# Redesigning a minibinder against a Saccharomonospora acyl carrier protein

The target is an acyl carrier protein from Saccharomonospora.

Target sequence: MTTFGLEDLKRLLTSDSNTGDGSEITESSLTDEFTELGYDSLALLELVSKVEREFGIKLPDDALENMLTPKSTVDYISARIAEKEENRT

Starting minibinder: SSKEKLKELIAVIEAIIEVLENPDEGSDEIAAELADELKEAFDKAAEDNDFSDRDKEQARRIYKVLKSGKISKRQRYFLIRALRELKEIVEKKL

Predicted structure:
């Protein structure tokens, strides 16, 4: 059973190629927009690429529309992973 | 003046967004040429204005994608948004 949660998001955002160390992402900031937390849209593109690679899913080209905050991102990616698990059998 | 450098930077950003929003044959080549103009305009503006390290990293990421000479549909979508984010940062300094 594969899941995606807040710790996965923080881990993938703290890679060598992104700014910040993920400490801005807490239970209290889950609904703050990524740009307010210091992540630009190209940093989020890197996140999309890492998610696709690690979890074996494909996200649409306009995925960013669903990734404005840490909470929406976790919800969106979790749903996409669940859809993939549904289709494996 | 420092404000003129900021306005020149904004104009370059707007030109790049226009190219990206109206893709045709050769638009990736035009974007790569504009990448050098963006870098030059940003560096000139940064001489007289405070840009954070995060702002400079954003500009650098934008430059890298533009300079690649091949911009996928996905990169184009995220790049346009990143350029708008940078434009807003520059506008706030006016």
């Amino acid at each position: 059973m594969t899941t995606f949660g807040l710790e996965d998001l923080k881990r993938l955002l703290t890679s060598d190629s992104n700014t910040g160390d993920g400490s801005e992402i807490t239970e209290s900031s889950l609904t703050d927009e990524f740009t307010e937390l210091g992540y630009d849209s190209l940093a989020l593109l890197e996140l999309v690429s890492k998610v696709e690679r690690e979890f074996g899913i494909k996200l649409p080209d306009d995925a960013l529309e669903n990734m404005l905050t840490p909470k929406s991102t976790v919800d969106y990616i979790s749903a996409r992973i669940a859809e993939k698990e549904e289709n494996r059998t | 003046s420092s404000k003129e450098k900021l306005k020149e930077l904004i104009a370059v950003i707007e030109a790049i967004i226009e190219v990206l929003e109206n893709p045709d044959e050769g638009s990736d080549e035009i974007a790569a040429e504009l990448a050098d103009e963006l870098k030059e305009a940003f560096d000139k503006a940064a001489e007289d204005n405070d840009f954070s390290d995060r702002d400079k990293e954003q500009a650098r990421r934008i430059y890298k994608v533009l300079k690649s000479g091949k911009i996928s549909k996905r990169q184009r979508y995220f790049l346009i948004r990143a350029l708008r984010e940078l434009k807003e940062i520059v506008e706030k300094k006016l």

All structures and binding outcomes here are computed, and none has been tested by experiment.

## Trial 1

Carrying R61H, Y77W and F78M, the binder is predicted to hold the target far more weakly than the incumbent, our best design so far and at present the starting one. In the incumbent, R61 forms a salt bridge with target D40, Y77 hydrogen-bonds to target E65, and F78 nestles among target L44, L45, V48 and L64. The variant has no reliable pose, so we cannot say which swap does the damage.

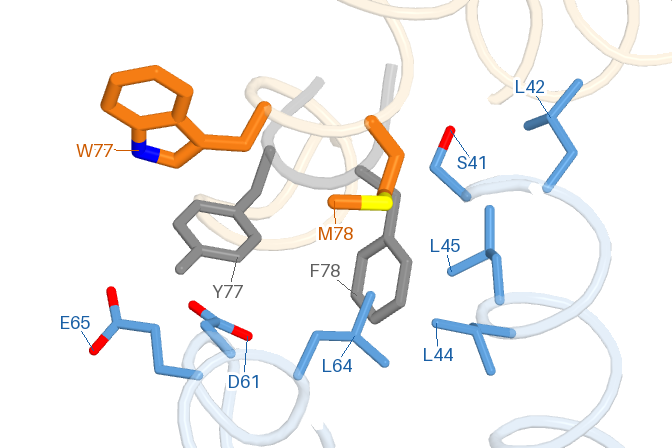
F78M and Y77W near target L44, L45, L64 and E65, with old side chains in gray, new ones in orange and target residues in blue. The close-ups each come from a single predicted structure, whose polar contacts are dashed; the text counts only contacts that most of the models share.

## Trial 2

The predicted consequence of Q75V, Y77A and F78I is greatly weakened binding. Binder Q75 only grazes target L45, so I suspect the other swaps, which strip neighboring aromatic rings from helix 4. With no dependable placement of the variant, that remains an inference.

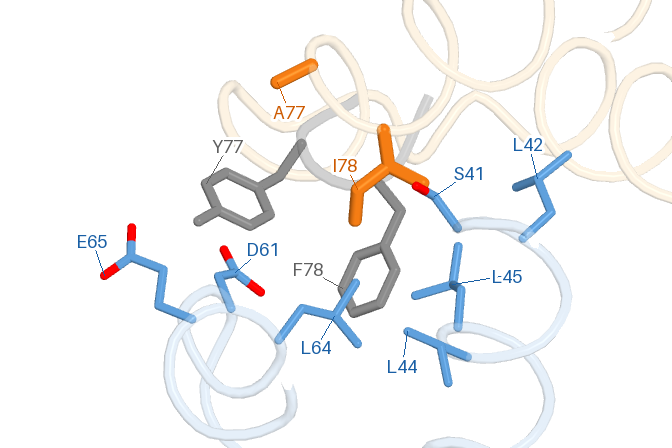
F78I and Y77A beside target L44, L45, L64 and E65.

## Trial 3

The modelled affinity conferred by Q58R, F78W and R81T trails that of the incumbent, and the pose is uncertain. Arginine at binder position 58 might have paired with target D40, but no net benefit appears. Tryptophan may be too bulky for the F78 site, and threonine cannot reproduce the salt bridge from binder R81 to target E65.

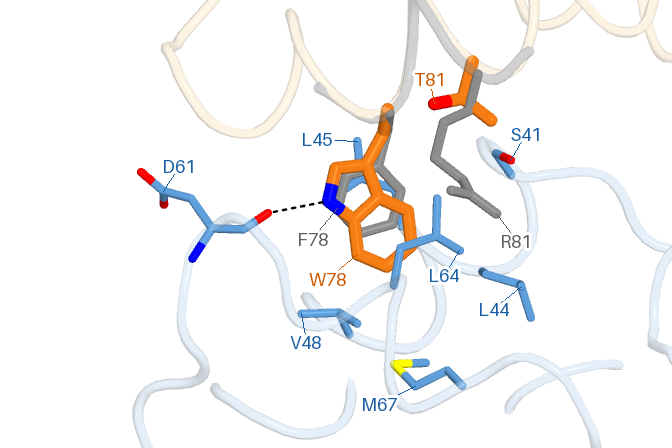
F78W and R81T with target L44, L45, V48 and L64.

## Trial 4

If A82L and E85T are made, the binder is expected to bind much worse. Its A82 sits against target L42, while its E85 hydrogen-bonds to both the side chain and backbone of target S41. Leucine may crowd that spot and threonine may fall short of the serine, though there is no trustworthy pose to check.

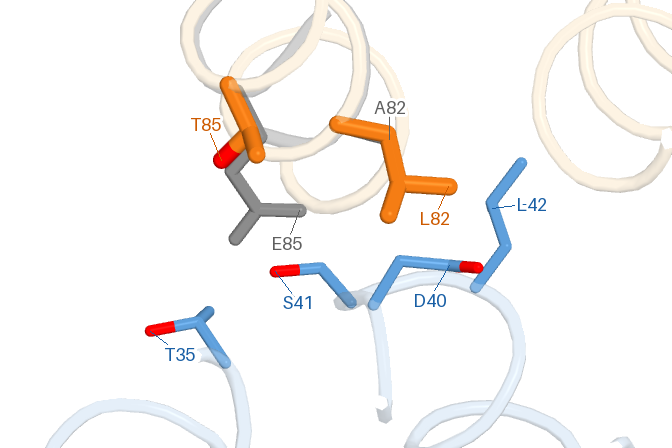
E85T and A82L, overlaid on the earlier pose, beside target T35, D40, S41 and L42.

## Trial 5

With R61W, R74Q and E85Y, the computed interaction is far weaker than the incumbent's, and no clear pose emerges. Binder R74 normally lies along target L45, forms salt bridges with target E52 and D61, and hydrogen-bonds to the backbone of target L59. Glutamine lacks its charge and reach, while the other swaps remove the binder's polar partners for target D40 and S41.

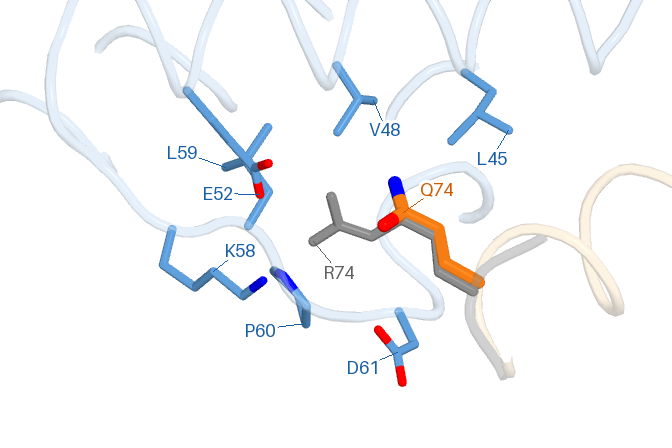
R74Q, overlaid on the earlier pose, among target L45, E52, L59 and D61.

## Trial 6

V65Y, K73A and R81H have the predicted effect of strengthening binding, and this variant becomes the incumbent. Where binder V65 reached only target L42, tyrosine also covers target L45 and hydrogen-bonds to target E46. Binder L79 comes into contact with target L42 too.

The other swaps give things up: binder A73 scarcely reaches target D61, and binder H81 stays against target L64 but loses the salt bridge to target E65. Broader coverage of the leucines is my favored explanation, although the tyrosine is not tested alone.

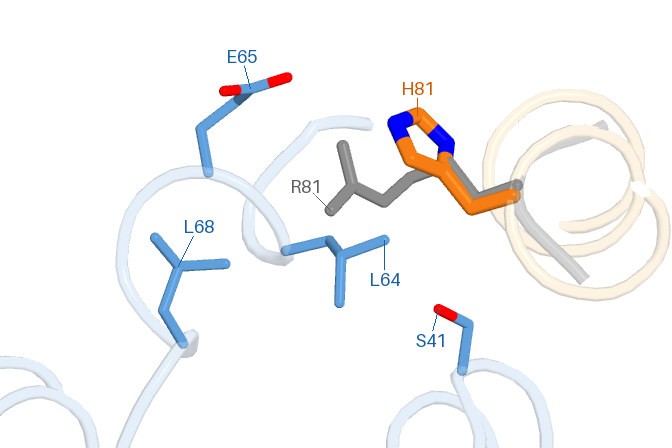
R81H beside target S41, L64, E65 and L68.

## Trial 7

The affinity predicted with A15E, Q58L and K64A exceeds the incumbent's, so all three are carried forward. Binder positions 15 and 64 have no persistent contact with the target, and L58 rests against target D40 as the glutamine did. Meanwhile, binder R54 loses a hydrogen bond to the target G38 backbone, and binder I62 leaves target L42. These contacts do not explain the gain.

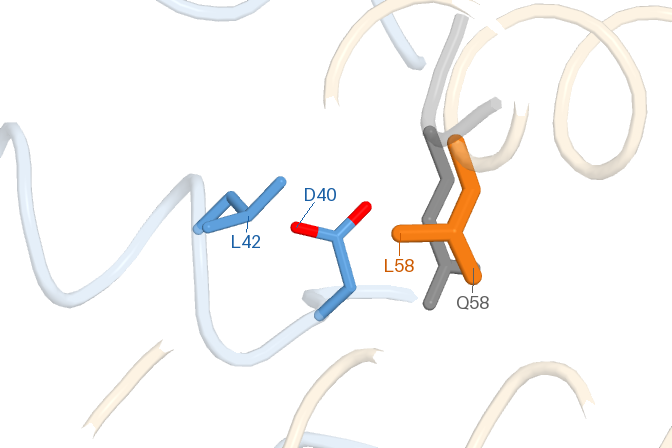
Q58L next to target D40 and L42.

## Trial 8

Make Y65I, F78Y and H81M, and the binder is expected to bind far worse. Its I65 keeps target L42 but no longer reaches L45, and its M81 only brushes target S41 and L64. Binder Y78 touches target S41 while losing V48, and binder R74 also comes away from that valine. The hydrophobic patch seems less well covered, which could account for the drop.

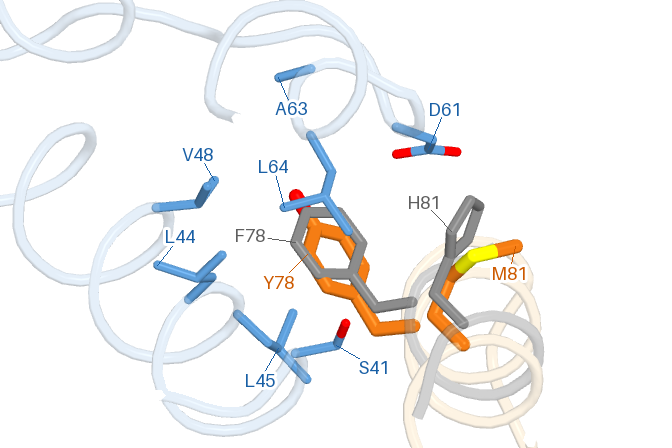
F78Y and H81M among target S41, L44, L45, V48 and L64.

## Trial 9

Carrying D50V and E57N, the binder forms a stronger predicted interaction than the incumbent and takes its place. Binder position 50 lies in a loop without lasting target contact, and N57 touches target T19 as the glutamate did. Binder R61 even loses a salt bridge with target E46, so the contacts offer no explanation. Both swaps remove a negative charge, which may ease the approach to this acidic target.

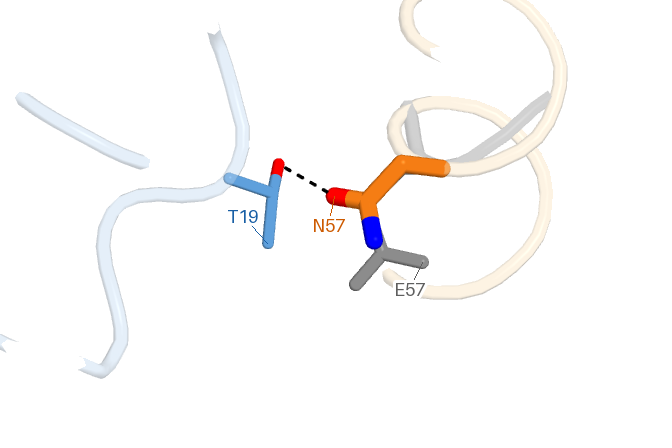
E57N alongside target T19.

## Trial 10

The modelled consequence of R54E, R74S and F78I is much weaker binding, without a credible pose. Binder R54, which by now hydrogen-bonds to the backbone of target D21, becomes an acid beside an acid. Serine cannot make the salt bridges of binder R74, and isoleucine lacks the broad face of binder F78. Any of these could contribute.

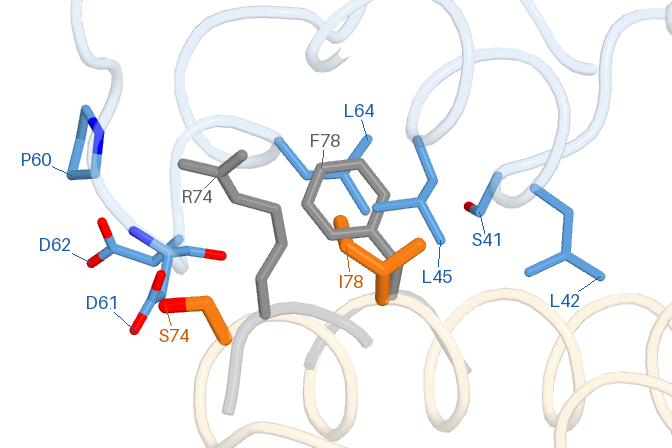
R74S and F78I, overlaid on the earlier pose, near target L45, D61 and L64.

## Trial 11

The predicted affinity conferred by D28Y and Q75E roughly equals that of the incumbent, which stays in place. Binder position 28, on helix 2, makes no sustained target contact, and position 75 just skims target L45 with either side chain. The swaps also leave the net charge unchanged, so a neutral result is reasonable.

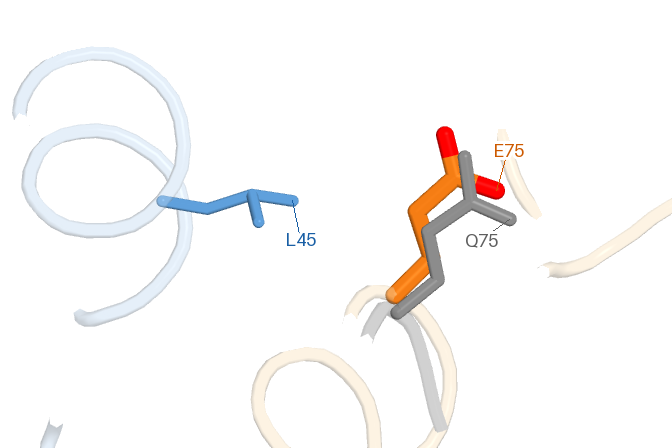
Q75E near target L45.

## Trial 12

If F78L, H81F and E85R are made, the binder is predicted to bind far worse, and its placement becomes uncertain. The first two swaps reshape the binder surface that meets target L64. The third replaces a hydrogen-bond acceptor at target S41 with a donor, which probably cannot engage the serine in the same way.

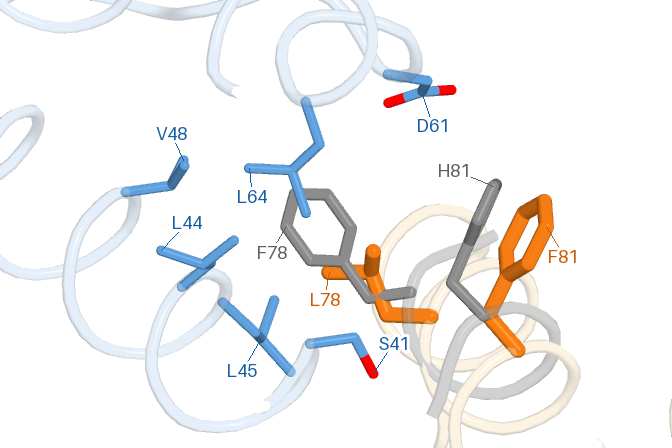
F78L and H81F facing target L44, L45, V48 and L64.

## Trial 13

With R54K and F78Y, the modelled interaction is weaker than the incumbent's. Binder K54 touches target G38 in place of the hydrogen bond to the target D21 backbone. Binder Y78 gains a hydrogen bond to the target L64 backbone, but as in trial 8, both it and R74 lose target V48. The repetition suggests that the hydroxyl shifts the ring within the patch, although the lysine may share the blame.

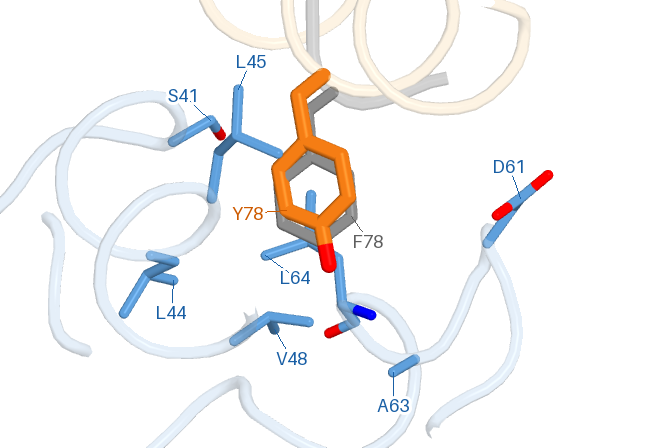
F78Y among target S41, L44, L45, V48 and L64.

## Trial 14

The expected result of L58M, R74F and E85Q is greatly weakened binding. Binder M58 stays against target D40. Binder F74 still touches target L45 and V48, but loses the salt bridges to target E52 and D61 and the hydrogen bond to the L59 backbone. Binder Q85 keeps the hydrogen bond to the target S41 backbone but not to its side chain, and binder F78 slips off target V48. Nonpolar contact apparently does not make up for the lost polar interactions.

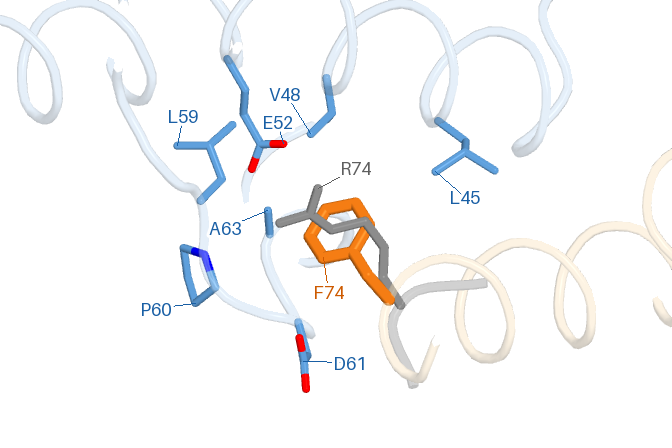
R74F surrounded by target L45, V48, E52, L59, P60 and D61.

## Trial 15

The computed affinity with R54Y and Y77K falls far below the incumbent's. Binder Y54 lies against target G38 and D40, giving up the hydrogen bond to D21. Binder K77 touches target D61 and abandons the tyrosine's contacts with target D62, L64 and E65, while binder F78 loses target V48. A positive charge near acidic residues seems insufficient here, as the lysine forms no salt bridge.

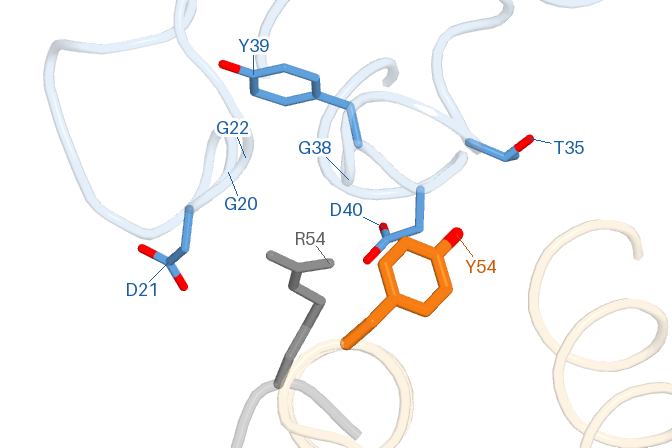
R54Y near target D21, G38 and D40.

## Trial 16

If A73S, R74A and F78M are introduced, the binder is expected to bind much worse, with no dependable pose. Its position 73 hardly meets the target, so the likelier causes are losing the arginine that links target E52 and D61 and putting a flexible methionine in place of the phenylalanine ring.

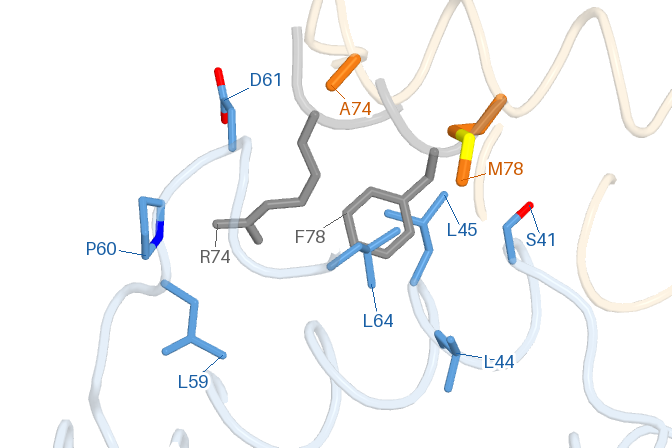
F78M and R74A near target L44, L45, L59, D61 and L64.

## Trial 17

Carrying R61I, Y65I and E85Y, the binder forms a far weaker predicted interaction and cannot be placed reliably. In the incumbent, R61 hydrogen-bonds to target T19 and pairs with target D40, and isoleucine can do neither. The other swaps shorten the side chain covering target L42 and L45 and remove the carboxylate at target S41, so several losses may add up.

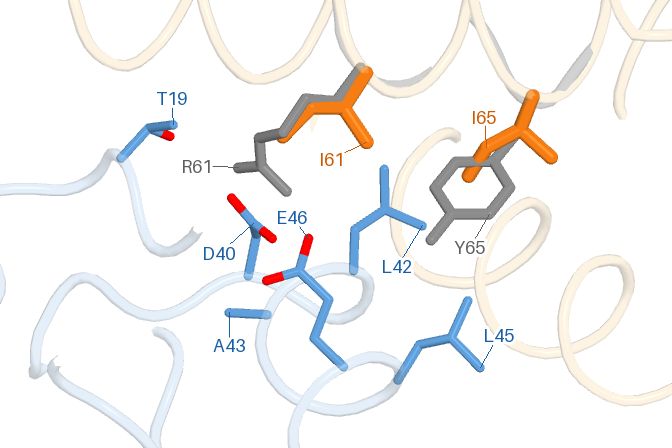
R61I and Y65I, overlaid on the earlier pose, near target T19, D40, L42 and L45.

## The final design and what the target wants

The best design overall comes from trial 9 and carries A15E, D50V, E57N, Q58L, K64A, V65Y, K73A and R81H. Its predicted binding is far better than that of the starting design, and its interface is modelled with confidence.

Final sequence: SSKEKLKELIAVIEEIIEVLENPDEGSDEIAAELADELKEAFDKAAEDNVFSDRDKNLARRIYAYLKSGKISARQRYFLIHALRELKEIVEKKL

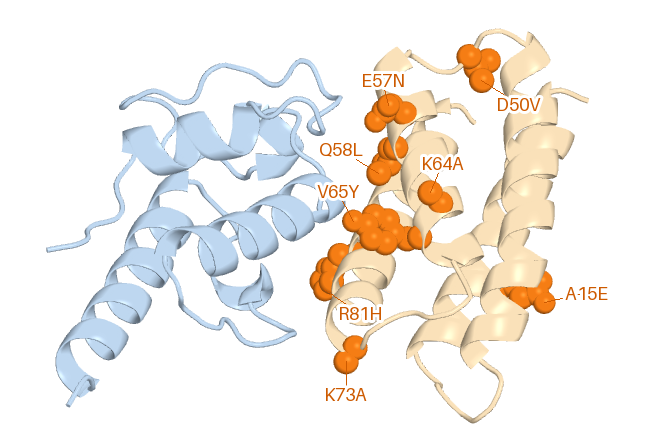
The final complex, with the target in pale blue, the binder in pale orange and side chains that differ from the start as orange spheres.

The predictions favor a binder whose helices 3 and 4 cover the target's hydrophobic patch with aromatic rings. Phenylalanine suits binder position 78, against target L44, L45, V48 and L64, and tyrosine suits position 65, over target L42 and L45. Alanine at binder position 82 fits beside target L42, and histidine at 81 serves against target L64.

Around that patch, they favor well-placed polar partners: binder R74 for target E52, D61 and the L59 backbone, binder R61 for target D40 and T19, binder Y77 for target E65, and binder E85 for target S41. Binder R54, at the target D21 backbone, also looks worth keeping. The improved designs have neutral residues at binder positions 57, 58 and 73, and shedding peripheral negative charge may help.

The changes to avoid are replacing binder F78, even with tyrosine, shortening Y65, and giving up those polar partners for hydrophobic bulk or a different charge. Every variant that altered binder R54, R61, R74, Y77, F78 or E85 is predicted to bind worse. Because swaps always came in groups, however, the evidence supports this arrangement as a whole more firmly than any single position.